# Antibody mutations at the interface with TusB

The target is the sulfurtransferase complex subunit TusB from Nitrospirota, or possibly one domain of it.

Target sequence: MKTLHILRKTSEPIALEAIQSDPRAAVLLIQDAVLTKGVFPVETYACREDLDARGIDRSFRPVDYNDIARLIVEYDRVITW

Starting antibody Fv, numbered sequentially along each chain: VH: QVQLQQSRAELARPGASVKMSCKASGYDIADYYTQWVKQRPGQALEWIGYIALLYDSTKNNQKFKDKATLTADKSSSTAYMQLSSLTSDDSAVYYCARWSSTDEYWGQGTTLTVSS VL: DIVLTQSPAILSVTPGDSVSLSCRASQSLDDFLHWYQQRSHESPRLLITYASELESGIPSRFSGNGSGTDFTLNINSVETEDFGMYFCQQLYEYPLTFGGGTKLEIK

Predicted complex (target, then binder):
């Protein structure tokens, strides 16, 4: 079962625990979550529009809204935090 | 120019402890996961665990729970692994790596020899 | 712990041959399997992620396929720099175990 975790903020301790406990997880950063300083041990995407709006150039894989829609369909479970 | 430079080869006696280092350059070690892997000569790789300093998080393979202690120091950008109660089975090359699903950077390895 | 069984243990070939290396898992991994190359006296090098995704900078003669419990690394037209050890690693659950390896050696 593949789980996509959508984060909207930089500090979500319960989300971090869930992500770190499942190496099959993936992460999508949106809104202020794109300000996250660290990385995750799993595939991590970031909303391109949210990165651009904040002037961020990070090593996350940028995705537009069409890509986000495809990600949501590709994963068996989606959890928004 | 991400690079991990590991400490020099170690020679130790049974029952001793050693502490190896893995110095990161080109990035802040506190922002990434650093994993550790063991390889005995001619044998497979064994996953020891990881440390993520920013998240105050470590995870160890249960096989190494009482053998390996993972720490890191942000000010020196260095990860450490301490191996305790050494036996000849601990003789191996130990690698550190910046761990990511999309790119990995590996140290050059530290050889540990445990002999009486 | 998930066990990964690689076969054959040793594969002797002549440069130019095409080969396939097998990795079998003790349970389904879906596609959570990576492939590594390790040349003599070198650190491991990531080749393939998620069973089939070729890593940047890796020659296109490498490919991977499979899902579930059976995975294959393919090397099309082996070159002299390809000799060495090949390992699979599962990323399905902790601890992140490795296979025993296949040694690719010159005939």
């Amino acid at each position: 079962m593949k789980t996509l975790h959508i984060l909207r903020k930089t500090s979500e301790p319960i989300a971090l625990e869930a992500i770190q406990s499942d190496p099959r997880a993936a992460v999508l950063l949106i809104q202020d979550a794109v300000l996250t300083k660290g990385v995750f041990p799993v595939e991590t995407y970031a909303c391109r529009e949210d990165l651009d709006a904040r002037g961020i150039d990070r090593s996350f894989r940028p995705v537009d809204y069409n890509d986000i829609a495809r990600l949501i369909v590709e994963y068996d479970r989606v959890i928004t935090w | 120019q991400v690079q991990l430079q590991q400490s020099r080869a170690e020679l130790a006696r049974p029952g001793a402890s050693v502490k190896m280092s893995c110095k990161a350059s080109g990035y802040d070690i506190a922002d990434y996961y650093t994993q550790w892997v063991k390889q005995r000569p001619g044998q497979a790789l064994e996953w020891i665990g990881y440390i993520a300093l920013l998240y105050d998080s470590t995870k160890n393979n249960q096989k190494f729970k009482d053998k390996a202690t993972l720490t890191a120091d942000k000010s020196s950008s260095t990860a450490y692994m301490q191996l305790s109660s050494l036996t000849s089975d601990d003789s191996a090359v130990y690698y550190c790596a910046r761990w990511s699903s999309t790119d990995e950077y590996w140290g050059q390895g530290t050889t540990l020899t445990v002999s009486s | 712990d998930i066990v990964l069984t690689q076969s054959p243990a040793i594969l002797s070939v002549t440069p130019g041959d095409s080969v396939s290396l097998s990795c079998r898992a003790s349970q389904s991994l879906d596609d959570f399997l990576h492939w590594y190359q390790q040349r003599s006296h070198e650190s491991p090098r990531l080749l393939i992620t998620y069973a089939s995704e070729l890593e940047s900078g890796i020659p296109s003669r490498f490919s991977g396929n499979g899902s579930g419990t059976d995975f294959t690394l393919n090397i099309n037209s082996v070159e002299t720099e390809d000799f060495g050890m090949y390992f699979c690693q599962q990323l399905y659950e902790y601890p992140l175990t490795f296979g025993g390896g296949t040694k690719l050696e010159i005939k």

All structures and changes in binding described here are computed predictions, not measurements.

## CDR-H1 and CDR-H3

Round 1. What does VH Y33K, in CDR-H1, do to the starting design?

Result: Predicted affinity falls sharply. VH Tyr33 hydrogen-bonds to target Gln20 and lays its ring against Gln20, Val39, Phe40 and Pro41. With lysine, the complex cannot be placed reliably. A flexible, charged chain is probably a poor substitute for a flat ring on this largely nonpolar patch. The starting design remains the parent, the best design so far.

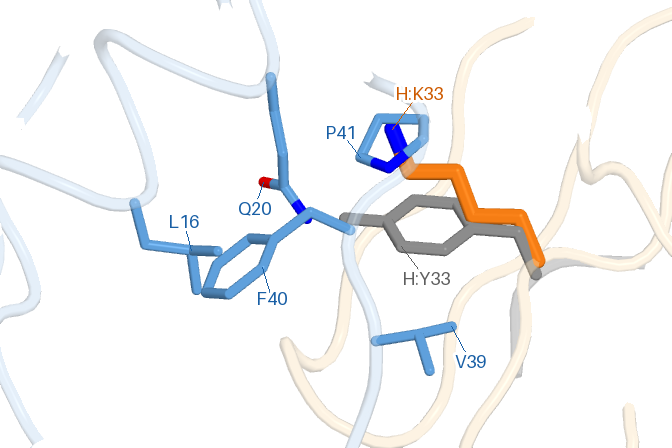
VH Y33K laid onto the parent's pose, with the old side chain gray, the new one orange, and target Leu16, Gln20, Val39, Phe40 and Pro41 blue. Here and below, any dashes link polar atoms that lie close in one sampled model; a bond that most other predictions lack is treated as absent in the text.

Round 2. How does VH Y33F + VH T102K, spanning CDR-H1 and CDR-H3, compare?

Result: The pair is computed to be unfavorable and is dropped. Phenylalanine keeps the ring but lacks the hydroxyl that can bond to target Gln20, while lysine adds charge where VH Thr102 has no steady contact. The variant has no dependable pose, and either mutation could be responsible.

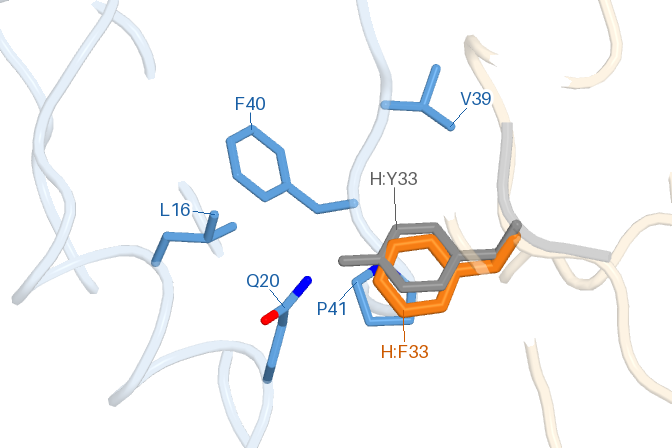
VH Y33F laid onto the parent's pose, near target Leu16, Gln20, Val39, Phe40 and Pro41.

Round 3. What follows from VH S100A in CDR-H3?

Result: This mutation is expected to enhance affinity, and the variant becomes the parent. VH Ser100 has no steady contact, whereas alanine grazes target Val39, Phe40 and Pro41. Shedding a hydroxyl may suit these nonpolar neighbors, though such light contact hardly explains the gain. Elsewhere, VL Glu53 now lies near the like-charged target Glu43.

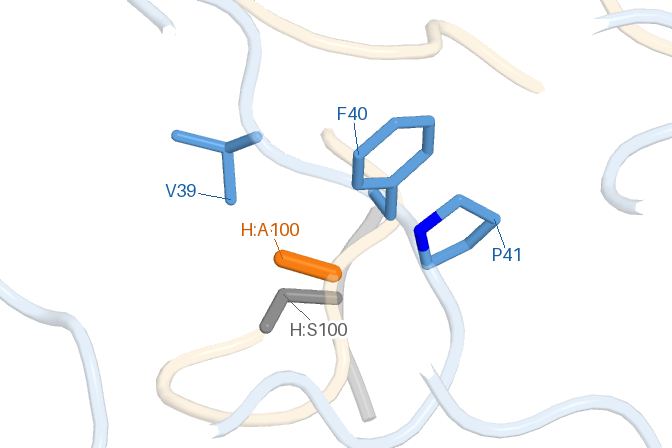
VH S100A beside target Val39, Phe40 and Pro41.

## CDR-L1, CDR-L3 and the first two VH loops

Round 4. How does VL L91F + VL L96P, both in CDR-L3, fare?

Result: The calculation strongly disfavors it, so the parent stays. In the parent, VL Leu91 brushes target Pro23 and Arg24, and VL Leu96 rests on Pro23. The variant binds in a different modelled pose: VL Phe91 meets target Phe40 and forms a backbone hydrogen bond with Val39, while VL Pro96 lies against Val39. These contacts replace the old arrangement instead of adding to it, perhaps because the mutations reshape the loop.

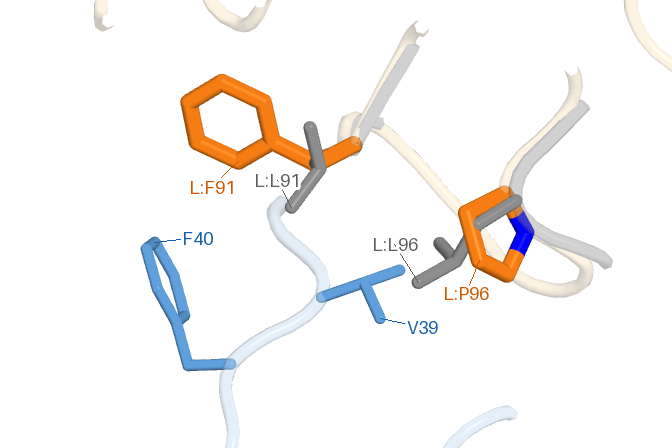
VL L91F + VL L96P near target Val39 and Phe40, with the old binder laid onto the new pose.

Round 5. What is the effect of VH S57M + VL D30S, in CDR-H2 and CDR-L1?

Result: Predicted affinity drops steeply, and neither mutation is kept. VH Ser57 hydrogen-bonds to target Gln20, and VL Asp30 lies at the edge of target Met1 and Lys2. The pair removes that hydroxyl and a negative charge near the lysine. No trustworthy pose emerges to show which loss matters.

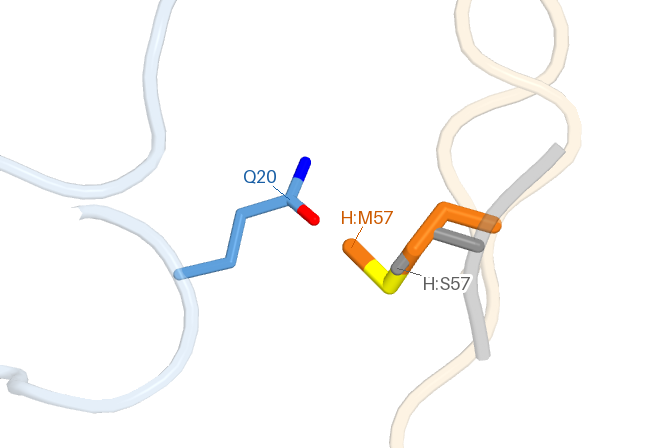
VH S57M near target Gln20.

Round 6. What happens with VH Y33L + VL F32D, in CDR-H1 and CDR-L1?

Result: This combination is expected to reduce affinity greatly and is discarded. It removes both the VH Tyr33 ring from the target's Val39–Pro41 loop and the VL Phe32 ring from target Lys2 and Arg24. Aspartate might seem a natural partner for those basic residues, but it cannot cover their long side chains as a ring does. With the pose uncertain, the two effects cannot be separated.

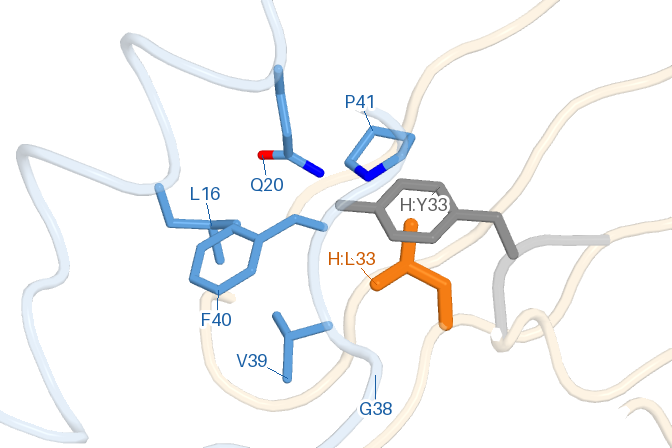
VH Y33L near target Leu16, Gln20, Gly38, Val39, Phe40 and Pro41.

Round 7. How does VH Y32E + VH Y50D + VH S57I, across CDR-H1 and CDR-H2, compare?

Result: It is computed to be highly unfavorable, leaving the parent in place. In the parent, VH Tyr32 leans on target Val39, VH Tyr50 skims Gln20, and VH Ser57 bonds to Gln20. Exchanging rings for acids plausibly costs nonpolar contact, and isoleucine has no side-chain group for hydrogen bonding. The modelling settles on no reliable complex.

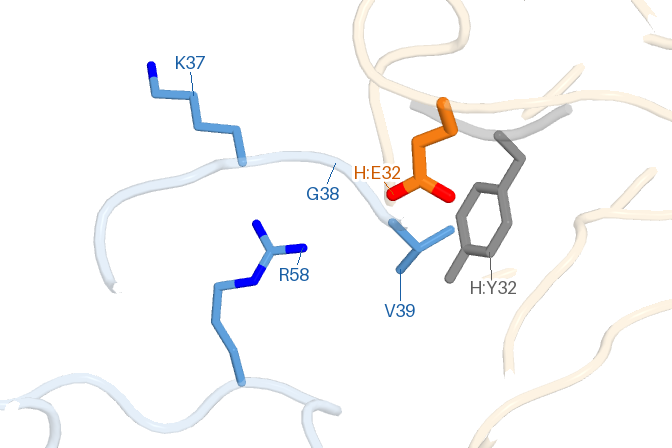
VH Y32E near target Lys37, Gly38, Val39 and Arg58.

Round 8. What does VH Y33R + VH L54I, in the same two loops, do?

Result: Predicted affinity falls a long way, and the pair is set aside. VH Leu54 only brushes target Lys37 and Gly38, and isoleucine is chemically similar. Arginine at VH 33 is the likelier cause, since it puts a positive charge on the nonpolar patch as lysine does in round 1. That remains an inference, with both changed together and the pose unresolved.

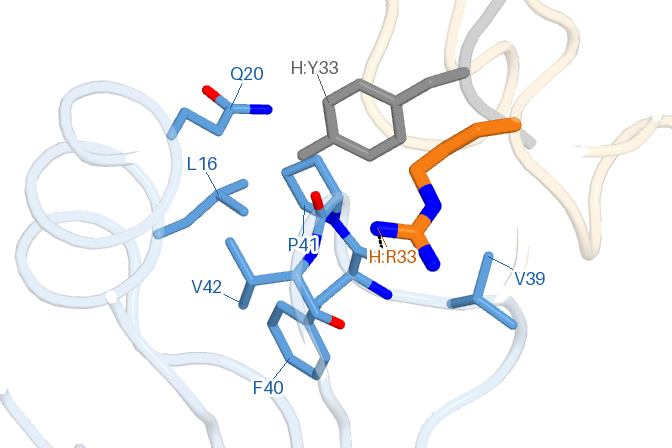
VH Y33R near target Leu16, Gln20, Val39, Phe40, Pro41 and Val42.

Round 9. What comes of VH D31Y in CDR-H1?

Result: The calculation favors it, and it is carried forward. VH Asp31 forms a backbone-to-backbone hydrogen bond with target Val39. Tyrosine keeps that bond and adds a ring against target Lys37 and Gly38, where glycine's lack of a side chain probably leaves room.

Other contacts shift too. VH Tyr55 regains the starting design's bond to the target Val39 backbone but loses contact with Phe40, and VH Ser101 meets target Glu43. VH Tyr33 no longer presses against target Gln20, though it still bonds to it, and VL Tyr92 loses its side-chain bond to target Arg24.

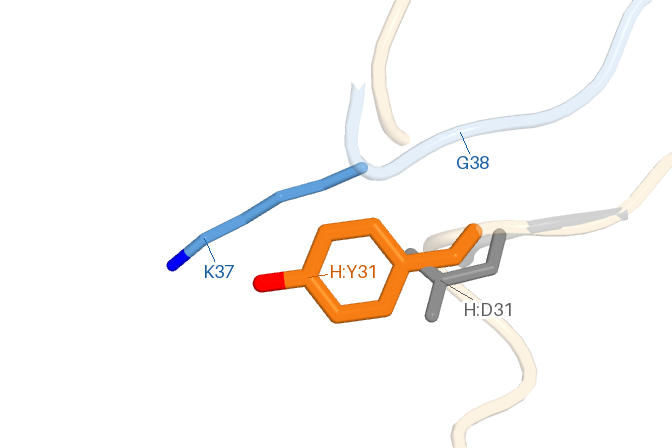
VH D31Y beside target Lys37 and Gly38.

## The VL loops and CDR-H1

Round 10. How does VL F32V + VL Y94F + VL L96D, in CDR-L1 and CDR-L3, fare?

Result: A large fall in affinity is predicted, so the parent is unchanged. VL Phe32 covers target Lys2 and Arg24, VL Tyr94 lies against Ser21 and Pro23, and VL Leu96 also touches Pro23. The mutations shrink the first, strip the hydroxyl from the second and put an acid at the third. Any of these could contribute, and no credible pose is available to distinguish them.

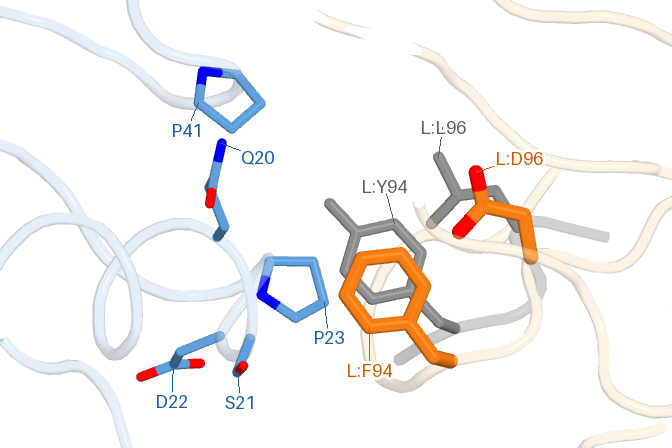
VL Y94F + VL L96D near target Gln20, Ser21, Asp22, Pro23 and Pro41.

Round 11. What is the effect of VL D31K + VL E53R, in CDR-L1 and CDR-L2?

Result: Predicted affinity rises, and both mutations enter the parent. VL Glu53 only grazes target Arg61. Arginine lies along that residue and forms a salt bridge with target Glu43, which plausibly outweighs having two positive charges close together. VL Lys31 gives up the aspartate's faint contact with target Lys2 and makes no steady one of its own. The contacts point to VL Arg53, but neither mutation is tested alone.

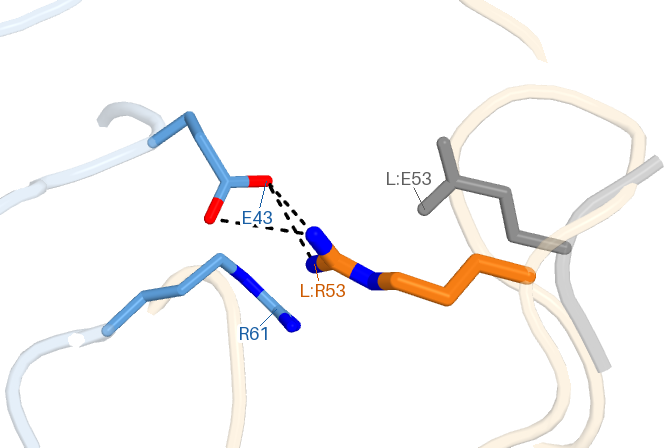
VL E53R beside target Glu43 and Arg61.

Round 12. What follows from VH Y33H + VL F32L + VL Y94I, in CDR-H1, CDR-L1 and CDR-L3?

Result: The set is strongly disfavored by the calculation and is not retained. Each mutation puts a smaller side chain at an aromatic contact: VH Tyr33 on target Val39–Pro41, VL Phe32 on Lys2 and Arg24, and VL Tyr94 on Ser21 and Pro23. Lost surface on both chains may explain why no convincing pose remains.

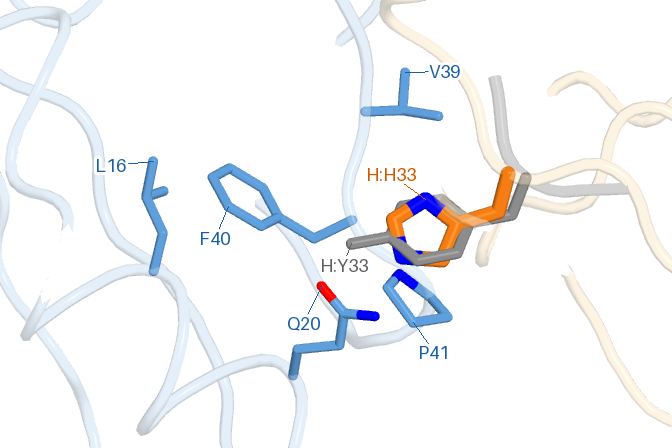
VH Y33H near target Leu16, Gln20, Val39, Phe40 and Pro41.

Round 13. What does VL F32Y in CDR-L1 do?

Result: Predicted affinity is essentially unchanged, and the parent keeps phenylalanine. Tyrosine preserves the contacts with target Lys2 and Arg24 and adds a hydrogen bond to the Arg24 backbone. Such a bond may do little more than replace one with water, so the shared ring appears to be what counts.

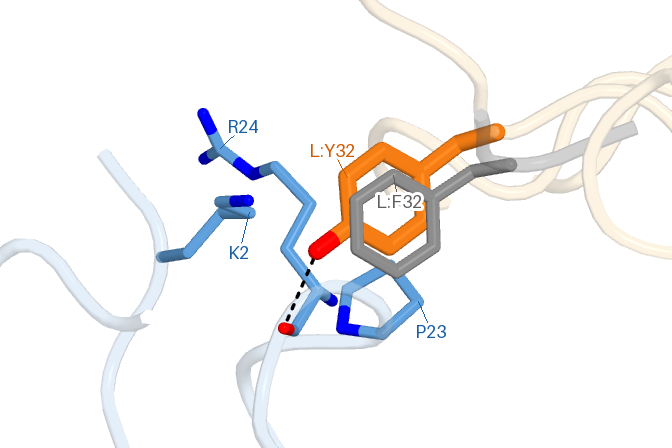
VL F32Y beside target Lys2, Pro23 and Arg24.

Round 14. How does VH Y31G + VL Y92F, in CDR-H1 and CDR-L3, compare?

Result: The pair is expected to reduce affinity and is dropped. VH Gly31 retains the backbone bond with target Val39 but loses the ring's contact with Lys37 and Gly38. VL Phe92 keeps both the backbone bond and the packing against target Arg24, while VL Tyr94 slips away from target Ser21. Together with round 9, this suggests that the missing VH ring is the main cost.

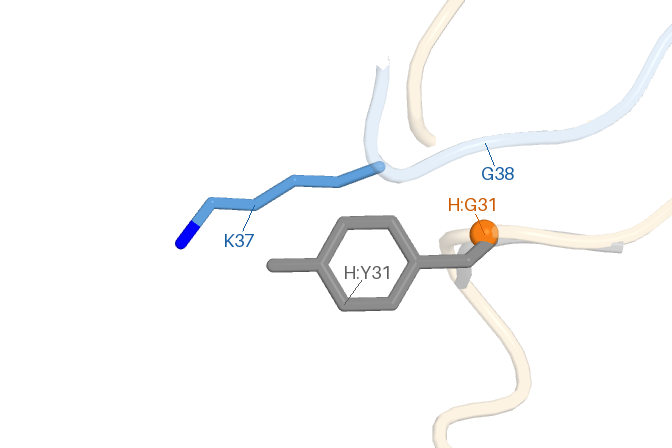
VH Y31G beside target Lys37 and Gly38.

## The VH loops and their VL neighbors

Round 15. What happens with VH S101N in CDR-H3?

Result: The mutation is computed to be roughly neutral, so serine stays. In this parent, VH Ser101 lightly touches target Val42, Glu43 and Thr44. Asparagine fits more closely against Val42 and Glu43 and hydrogen-bonds to Thr44. The cost of taking its amide out of water may offset these additions.

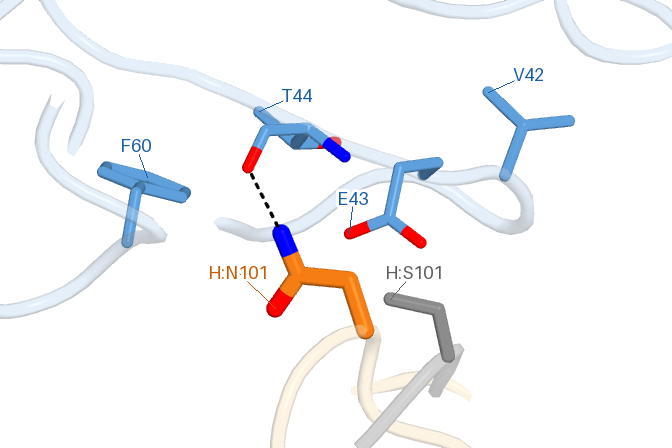
VH S101N near target Val42, Glu43, Thr44 and Phe60.

Round 16. How does VH Y32F + VH S57H + VL L96K, in CDR-H1, CDR-H2 and CDR-L3, fare?

Result: This combination is expected to enhance affinity and becomes the parent. VH Phe32 keeps tyrosine's contact with target Val39 and also reaches Ser59. VH His57 trades serine's hydrogen bond to target Gln20 for packing against it, so that bond is not indispensable. VL 96 has no steady contact here as either leucine or lysine.

Elsewhere, VH Trp99 gains contact with target Val42, VH Ala100 settles against Val39, and VH Ser101 bonds to Glu43, while VL Tyr94 loses target Ser21. A closer CDR-H3 fit may underlie the gain, but no single mutation can be credited.

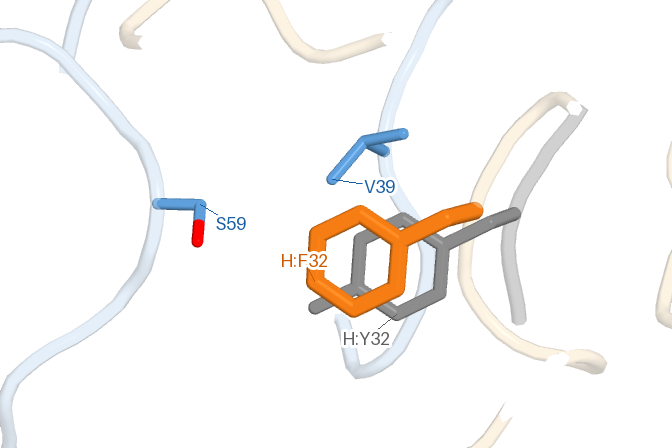
VH Y32F beside target Val39 and Ser59.

Round 17. What comes of VH Y55F in CDR-H2?

Result: Predicted affinity falls, and tyrosine is retained. Both rings rest on target Leu16, but only tyrosine can hydrogen-bond to the Val39 backbone. Because the hydroxyl is the sole difference, this bond probably makes a real contribution, unlike the one added in round 13.

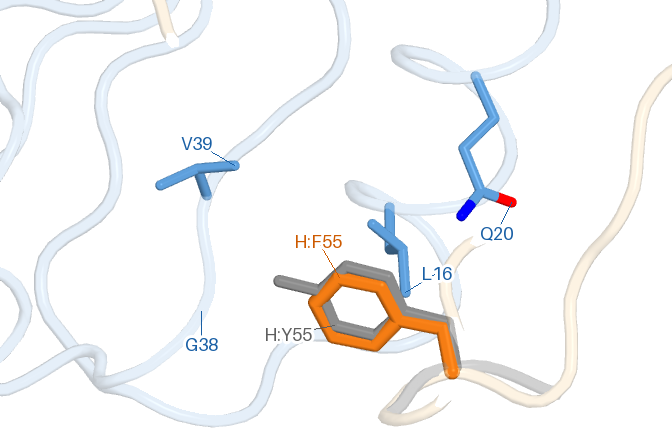
VH Y55F near target Leu16, Gln20, Gly38 and Val39.

Round 18. What is the effect of VH Y33W + VL F32L, in CDR-H1 and CDR-L1?

Result: The pair is computed to be very unfavorable and is not adopted. Tryptophan still covers target Val39, Phe40 and Pro41. It presses against Gln20 and bonds to the Val39 backbone, but loses tyrosine's hydrogen bond to Gln20. VL Leu32 keeps target Arg24 and loses Lys2. Either loss may matter, although the contacts alone do not explain so large a drop.

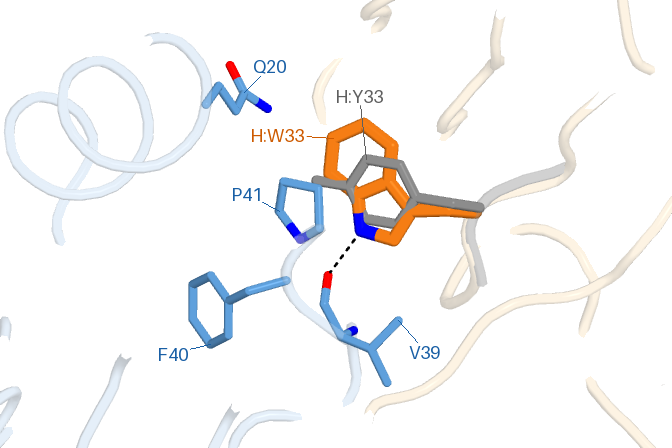
VH Y33W beside target Gln20, Val39, Phe40 and Pro41.

## The complete interface

The best design is the parent from round 16. It carries VH D31Y + VH Y32F + VH S57H + VH S100A + VL D31K + VL E53R + VL L96K. Its predicted affinity is far higher than the starting design's, and its interface is modelled with confidence.

Final sequence: VH: QVQLQQSRAELARPGASVKMSCKASGYDIAYFYTQWVKQRPGQALEWIGYIALLYDHTKNNQKFKDKATLTADKSSSTAYMQLSSLTSDDSAVYYCARWASTDEYWGQGTTLTVSS VL: DIVLTQSPAILSVTPGDSVSLSCRASQSLDKFLHWYQQRSHESPRLLITYASRLESGIPSRFSGNGSGTDFTLNINSVETEDFGMYFCQQLYEYPKTFGGGTKLEIK

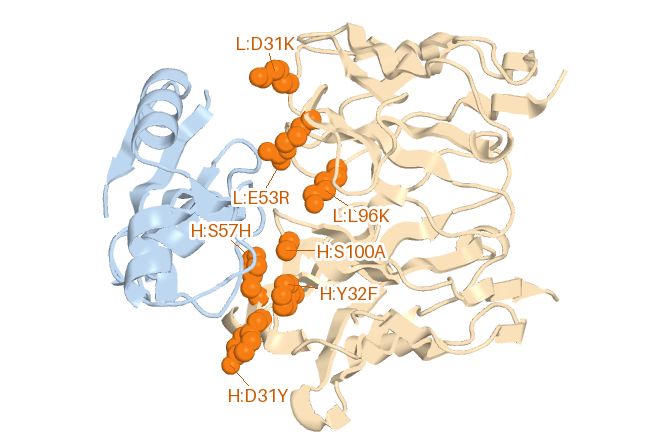
The whole final complex, with the target pale blue, the binder pale orange and side chains that differ from the start as orange spheres.

## What TusB wants from a binder

The predictions favor aromatic side chains around the target's Lys37–Val42 loop: tyrosine at VH 31, a ring at VH 32, and tyrosines at VH 33 and VH 55, whose hydroxyls can reach target Gln20 and the Val39 backbone. Every variant replacing VH Tyr33 is disfavored, though only lysine is tested alone. VH Trp99 covers target Pro41 and Val42, and alanine is preferred to serine at VH 100. Histidine at VH 57 is accommodated against target Gln20.

Toward target Lys2, Pro23 and Arg24, the favored designs keep rings at VL 32, 92 and 94, with phenylalanine and tyrosine about equal at VL 32. Charges find partners nearby: in the final model VL Asp30 pairs with target Lys2, VL Arg53 with Glu43, and VL Glu55 with Arg61. VH Ser101 and Thr102 add contacts around target Glu43, Thr44 and Ser59–Arg61.

The calculations argue against exchanging the contacting rings for small or charged side chains, removing the VH Tyr55 hydroxyl, or combining phenylalanine at VL 91 with proline at VL 96. An extra hydrogen bond, as seen at VL 32 and VH 101, does not by itself raise predicted affinity.